# Side-chain changes in a minibinder against a molybdopterin converting factor

The surface covered by this binder lies on the small subunit of molybdopterin converting factor from Halobacteria. It combines a largely nonpolar patch of strand and loop residues with exposed backbone and several positively charged side chains. The binder is a helical protein of 93 residues.

Target sequence: MELTVYGPLRGVTGSKTASLPDVDHQASVQTVLERFVEQYPGADAQLFDDAGTLRASVRVLVDGERAAPDTPCPSTAEVSLIPAAQGG

Starting binder sequence: SQEEKEQKLVEELKKFINIAKNKFGDKESADKLFELMEKFANSVADGVSEEELDEILIKIQKQVDDIYDKFSDDEEMRQSRANVWAAYFKYMN

Modelled complex:
């Protein structure tokens, strides 16, 4: 699975895209972003609050459509992360 | 105020657009961003829904980084991109 990241998230990933290996084909957006943070721990505070809930300030697109944390995110999906806050 | 945050975002977008257009000659990408910026400002004035504004802002921030990716070795472009994102975050918060 490949994600495109925007804004300051590129400082965490070092590139405009990030590849996540071994993502479950039935993963939700929440699960995909938890795996993203496992690979890029510096993104944790930007994406998740202390309770582990995806921050409302993060815009997630799945195949060009805004998605909620419980939205299915198949391994073939095009995922974009657009932050709306500077990391929380 | 929210009006001041909007004005700052528009100001920073204009600076970024000028670099893309006048320094790098990328008129097509710069004009596309300018149109999105005008749509944003007009939509704020018209009082459209928060969802509609958010869709325009997503397109703006994606276009900013799409332009930046072409000229990312340029310090002026890098600083202007950073200033746009900072102004955007202030507008959103």
């Amino acid at each position: 699975m490949e994600l495109t990241v925007y804004g300051p998230l590129r400082g965490v990933t070092g590139s405009k895209t990030a590849s996540l290996p071994d993502v479950d084909h039935q993963a939700s957006v929440q699960t995909v972003l938890e795996r993203f943070v496992e690979q890029y721990p510096g993104a944790d505070a930007q994406l998740f609050d202390d309770a582990g809930t995806l921050r409302a300030s993060v815009r997630v697109l799945v195949d060009g459509e805004r998605a909620a944390p419980d939205t299915p995110c198949p391994s073939t999906a095009e995922v974009s992360l657009i932050p709306a806050a500077q990391g929380g | 105020s929210q009006e001041e945050k909007e004005q700052k975002l528009v100001e920073e977008l204009k600076k970024f657009i000028n670099i893309a257009k006048n320094k790098f000659g990328d008129k097509e990408s710069a004009d596309k961003l300018f149109e999105l910026m005008e749509k944003f400002a007009n939509s704020v004035a018209d009082g459209v829904s928060e969802e509609e504004l958010d869709e325009i802002l997503i397109k703006i921030q994606k276009q900013v980084d799409d332009i930046y990716d072409k000229f990312s070795d340029d310090e002026e472009m890098r600083q202007s991109r950073a200033n746009v994102w900072a102004a955007y975050f202030k507008y959103m918060n």

The binder's helix 3 meets target Tyr6, Gly7, Arg10, Arg59 and Arg66, while helix 4 covers target Tyr6 to Pro8 and Ile82 to Gln86. All structures here are predicted, and each verdict on binding is computed from them rather than measured. Each variant is made from, and compared with, the current lead, initially the starting binder.

## 1. D69N

With D69N, predicted affinity decreases sharply. Binder Asp69, on helix 3, forms a salt bridge with target Arg10, whereas the variant cannot be placed reliably on the target. Asparagine is similar in size but neutral, which suggests that the charge matters. Asp69 stays.

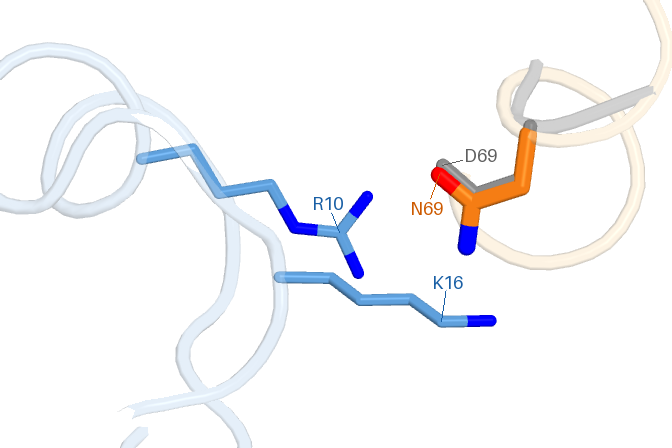
D69N laid onto the earlier design's pose, with the old side chain in gray, the new one in orange, and target Arg10 and Lys16 in blue. Each close-up shows one of several predicted models, with close polar atoms joined by dashes; some don't hold up in repeat predictions, and the text doesn't count them.

## 2. K62I

K62I brings a large increase in predicted affinity. Lys62, on binder helix 3, rests against target Tyr6. Isoleucine keeps that contact and also reaches target Ile82, although binder Asp54 stops packing against target Arg59. A branched hydrocarbon probably suits this nonpolar patch better than a flexible, charged chain. The variant becomes the current lead.

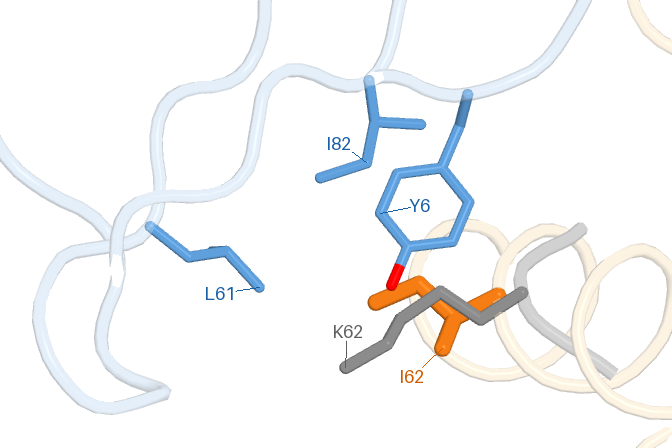
K62I with target Tyr6, Leu61 and Ile82.

## 3. I58W

Predicted affinity decreases greatly with I58W. On binder helix 3, Ile58 touches target Arg59. Tryptophan touches Leu61 as well, but binder Asn93 loses its hydrogen bond to the backbone of target Ala84. The bulky ring may disturb how the rest of the binder sits. The mutation is dropped.

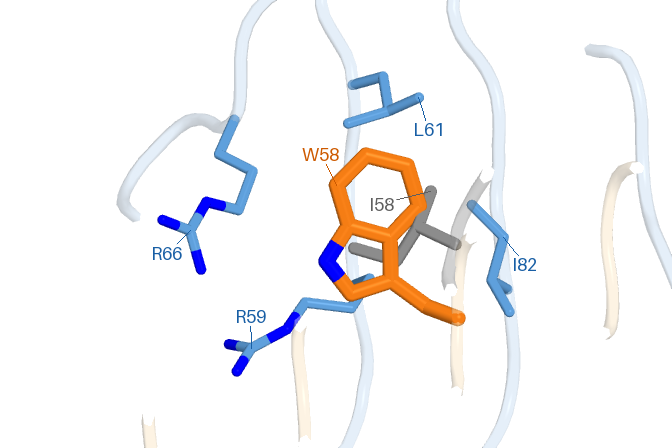
I58W with target Arg59, Leu61, Arg66 and Ile82.

## 4. W85Y

W85Y causes a steep decrease in predicted affinity. Trp85, on binder helix 4, spreads across target Tyr6, Gly7, Pro8 and Pro83. With tyrosine, no dependable arrangement of the complex emerges. Although still aromatic, the smaller ring presumably cannot span both loops as the indole does. Trp85 is retained.

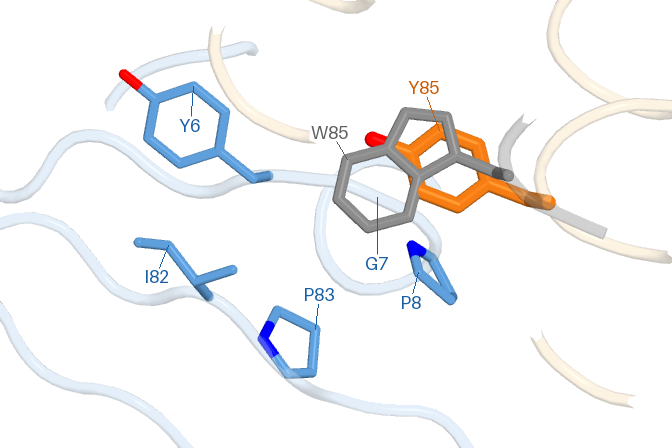
W85Y with target Tyr6, Gly7, Pro8, Ile82 and Pro83.

## 5. F89Y

F89Y leaves predicted affinity about the same. Phe89, on binder helix 4, contacts target Pro8 and Pro83 to Gln86; tyrosine, with its added hydroxyl, keeps only Ala84 to Gln86. Elsewhere, binder Ile58 gains target Leu61, and binder Tyr88 replaces Ile62 against target Ile82. These changes may offset one another, and the current lead stands.

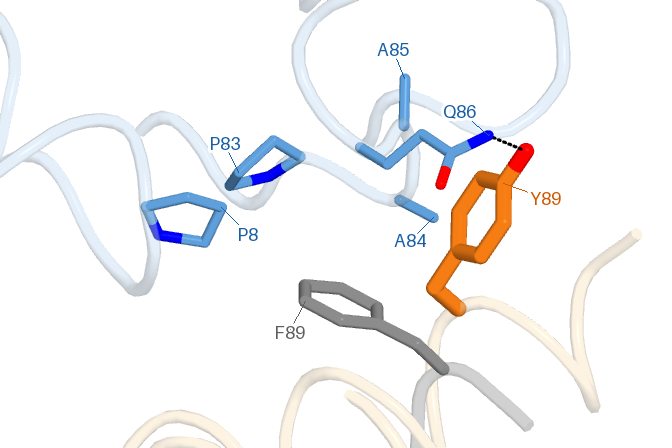
F89Y with target Pro8, Pro83, Ala84, Ala85 and Gln86.

## 6. F89M

Predicted affinity is essentially unchanged by F89M. Methionine, flexible and nonpolar, reaches the same target residues as binder Phe89, so an aromatic ring seems unnecessary here. Binder Ile58 again gains target Leu61, and Tyr88 takes over from Ile62 at target Ile82. The mutation is not carried forward.

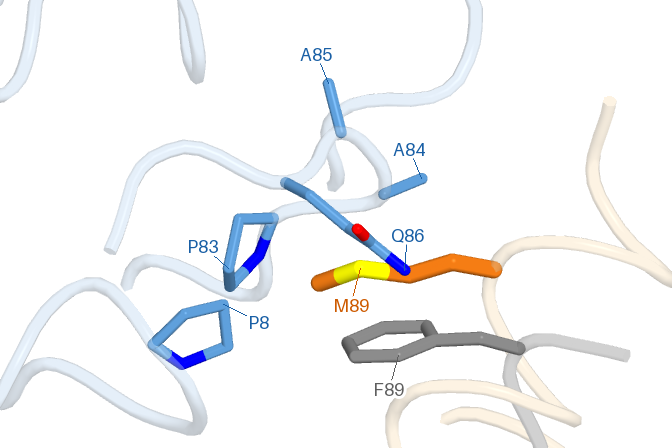
F89M with target Pro8, Pro83, Ala84, Ala85 and Gln86.

## 7. R81L

R81L decreases predicted affinity by a wide margin. Arg81, on binder helix 4, lies near the like charge of target Arg10, but it also presses against target Gly7 and hydrogen-bonds to its backbone. Leucine removes both the charge and the donor, and the variant has no well-defined binding position. The interaction with Gly7 apparently outweighs any repulsion, and Arg81 stays.

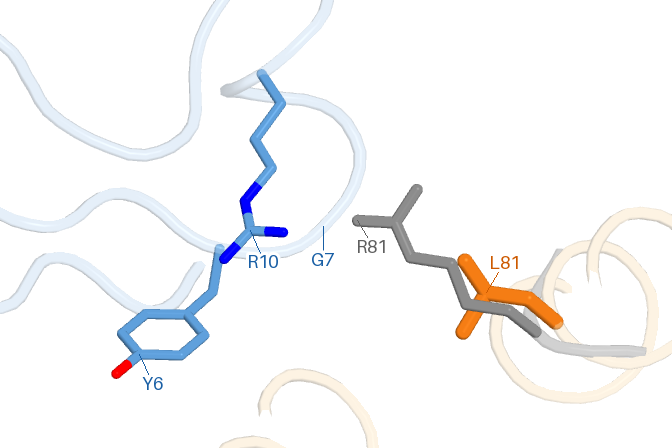
R81L laid onto the earlier design's pose, with target Tyr6, Gly7 and Arg10.

## 8. E6A

Predicted affinity increases with E6A. Position 6 is on binder helix 1, where neither glutamate nor alanine consistently touches the target. Elsewhere, binder Asp54 regains packing against target Arg59, Ile58 reaches target Leu61, and Tyr88 moves from target Ala84 to Ile82. Alanine favors helices and might act indirectly, but no direct contact explains the gain. The current lead is now E6A/K62I.

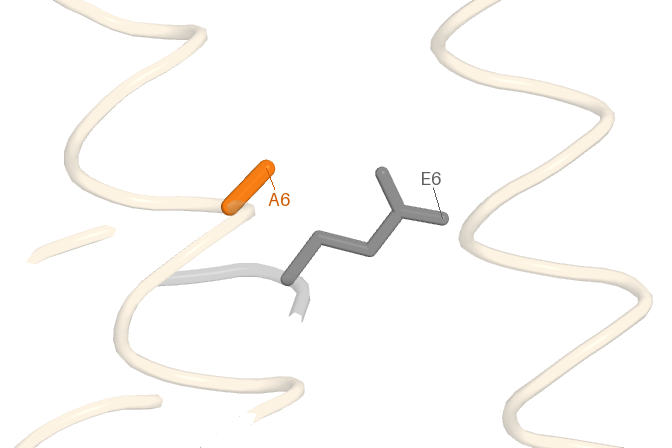
E6A, with no target residue near enough to be drawn.

## 9. K90R

K90R makes no appreciable difference to predicted affinity. The exchange preserves a positive charge on binder helix 4, and neither side chain has a persistent contact with the target. The current lead keeps Lys90.

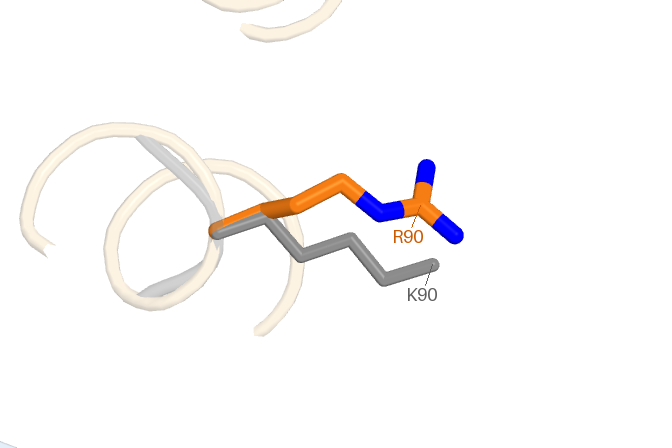
K90R, with no target residue within drawing range.

## 10. I58L

A large decrease in predicted affinity follows I58L. In the current lead, binder Ile58 contacts target Arg59, Leu61 and Ile82. Leucine loses Leu61, and the backbone of binder Met92 loses a hydrogen bond to target Ser57. Since both an isomer and the larger tryptophan fare poorly, the site seems to select for shape as well as nonpolar character. Ile58 remains.

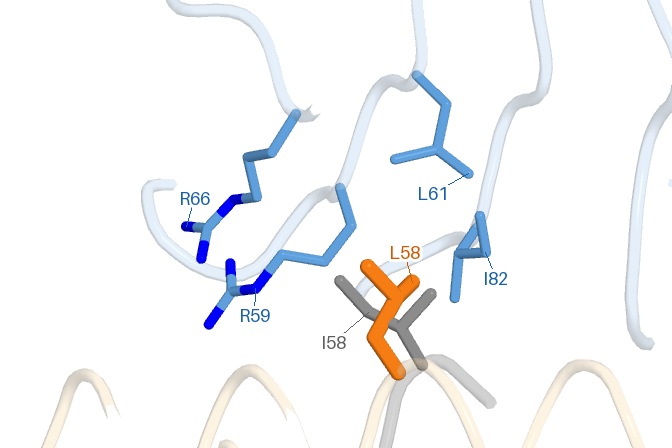
I58L with target Arg59, Leu61, Arg66 and Ile82.

## 11. F89V

With F89V, predicted affinity decreases. Valine keeps target Ala84 and Gln86 but gives up Pro8, Pro83 and Ala85. Binder Tyr88 and Met92 gain target Ala84, while Ile58 leaves target Ile82 and Met92 loses its packing and backbone hydrogen bond with target Ser57. Valine branches close to the backbone, which may fit this helix less well than phenylalanine, tyrosine or methionine. The variant is set aside.

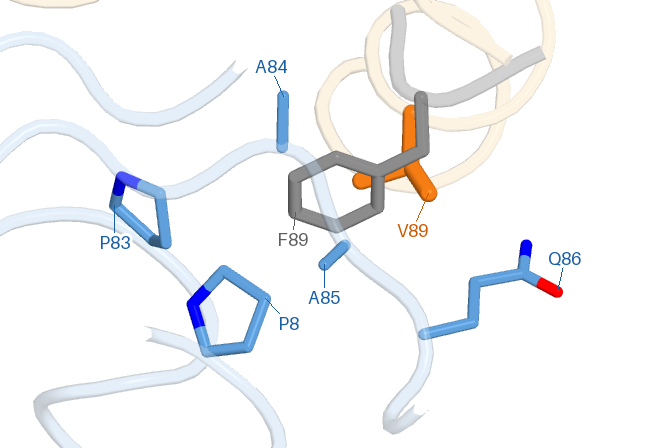
F89V with target Pro8, Pro83, Ala84, Ala85 and Gln86.

## 12. F89A

F89A increases predicted affinity. Like valine, alanine retains only target Ala84 and Gln86; binder Tyr88 and Met92 gain target Ala84, and the Met92 backbone loses its hydrogen bond to target Ser57. This time, however, Met92 still leans on Ser57. A small, helix-favoring residue may let its neighbors settle without valine's awkward branch, though the contacts only partly explain the difference. E6A/K62I/F89A becomes the current lead.

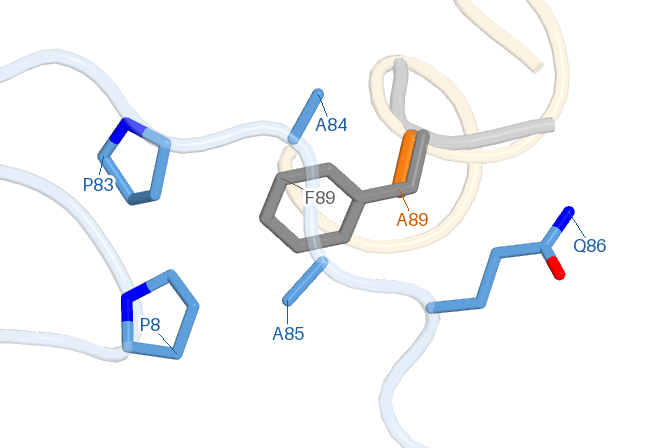
F89A with target Pro8, Pro83, Ala84, Ala85 and Gln86.

## 13. M92Q

Predicted affinity decreases markedly with M92Q. Met92, at the end of binder helix 4, lies against target Ser57 and Ala84, whereas the variant yields no trustworthy model of the complex. Glutamine has a similar length, but its polar amide is probably more costly to shield from water. Met92 is kept.

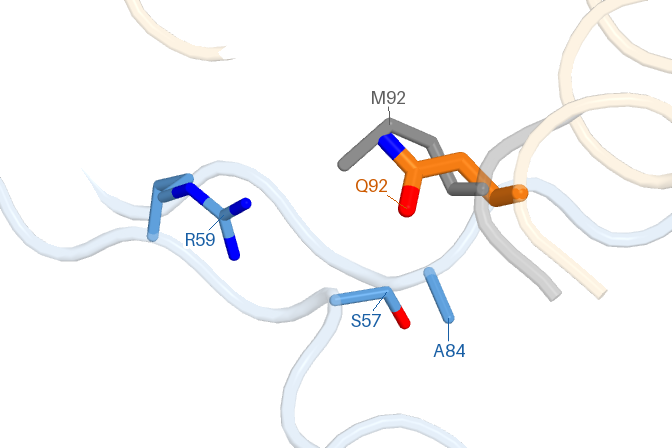
M92Q with target Ser57, Arg59 and Ala84.

## 14. D65Q

D65Q produces a large decrease in predicted affinity. Asp65, on binder helix 3, packs against target Tyr6 and Arg10, hydrogen-bonds to the Gly7 backbone and forms a salt bridge with Arg10. With glutamine, the binder's placement becomes uncertain. A longer, neutral side chain likely spoils both the charge pairing and the hydrogen-bond geometry. The current lead is unchanged.

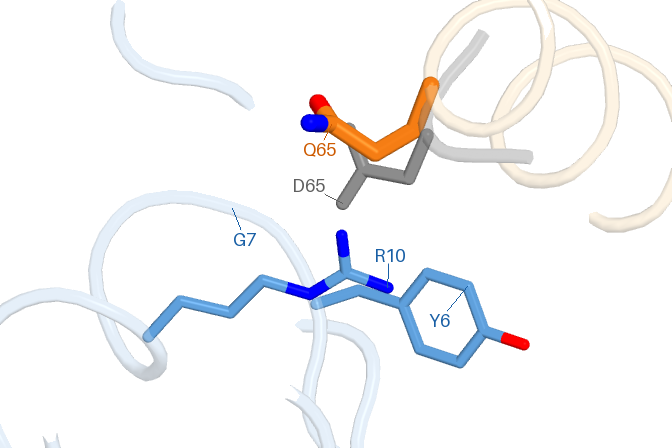
D65Q with target Tyr6, Gly7 and Arg10.

## 15. D54T

For D54T, predicted affinity decreases steeply. Asp54, on binder helix 3, forms salt bridges with target Arg59 and Arg66. Threonine instead touches target Ser57, and the binder shifts. Binder Glu55 now pairs with target Arg59, Gln61 meets target Ile82, and Met92 reaches target Ala85. Meanwhile, binder Ile58, Arg81 and Trp85 lose packing against target Leu61, Gly7 and Tyr6, respectively. Asp54 appears to hold the interface in register, and it stays.

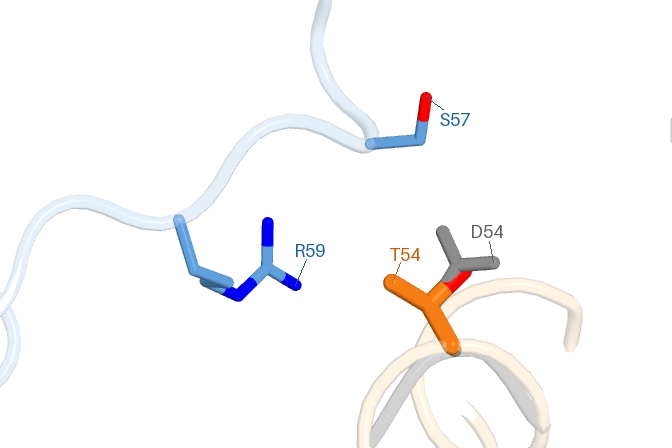
D54T with the old binder laid onto the new pose, beside target Ser57 and Arg59.

## 16. Q61S

Q61S greatly decreases predicted affinity. Gln61, on binder helix 3, only grazes target Ile82, while serine packs against it, so the contacts do not explain the loss. Serine's weaker preference for helices is one possible cause. The mutation is rejected.

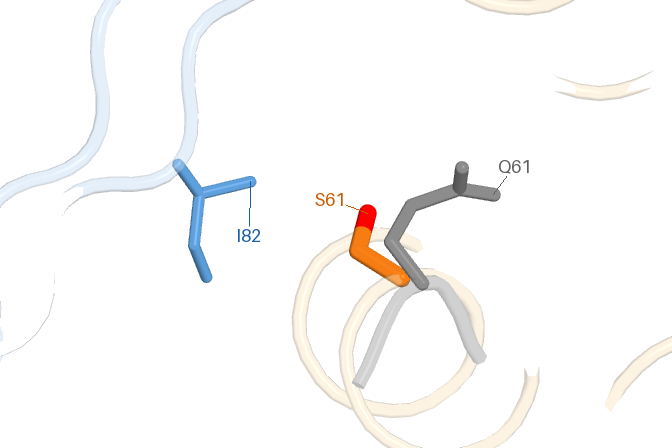
Q61S with target Ile82.

## 17. I58E

Predicted affinity decreases sharply with I58E. Binder Ile58 sits against target Arg59 and Leu61, and the glutamate variant finds no convincing position on the target. Glutamate could in principle pair with arginine, but this site probably needs a closely fitting hydrocarbon beside Leu61 and the nonpolar stem of Arg59. Ile58 is retained.

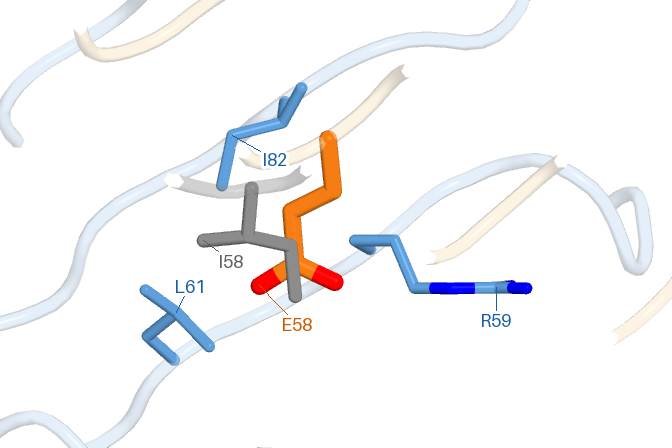
I58E with target Arg59, Leu61 and Ile82.

## The final design and what the target favors

The best design overall is E6A/K62I/F89A. Its predicted affinity is far higher than that of the starting binder, and its interface is modelled with confidence.

Final binder sequence: SQEEKAQKLVEELKKFINIAKNKFGDKESADKLFELMEKFANSVADGVSEEELDEILIKIQIQVDDIYDKFSDDEEMRQSRANVWAAYAKYMN

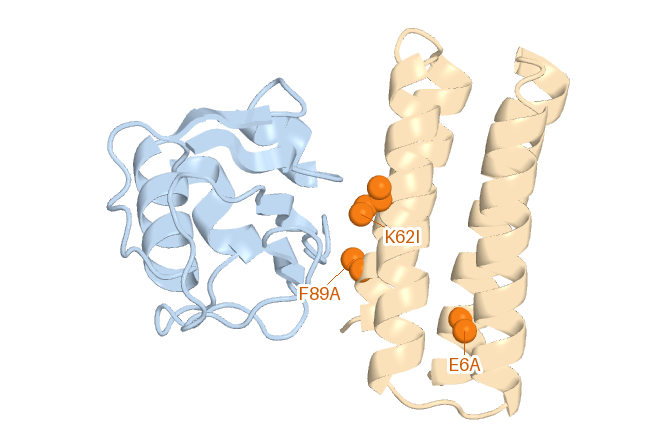
The whole final complex, with the target in pale blue, the binder in pale orange, and the side chains changed by E6A/K62I/F89A as orange spheres.

On binder helix 3, the predictions favor acidic residues flanking a nonpolar center. Asp54 pairs with target Arg59 and Arg66, Asp65 with target Arg10 and the Gly7 backbone, and Asp69 with target Arg10 and Lys16. Between them, Ile58 fits against target Arg59 and Leu61, and Ile62 against target Tyr6 and Ile82.

On helix 4, they favor Arg81 as a hydrogen-bond donor to target Gly7, the broad ring of Trp85 across the target's loops, and nonpolar Met92 against target Ser57 and Ala84. Binder position 89 tolerates large side chains but does best with alanine. Alanine at binder position 6 and glutamine at 61 are also preferred, for reasons the contacts leave open.

The predictions disfavor neutral replacements for these aspartates, leucine at 81, a smaller ring at 85, valine at 89 and glutamine at 92, along with added bulk, altered branching or negative charge at 58. Matching charge and shape appears to serve this surface better than simply touching more of it.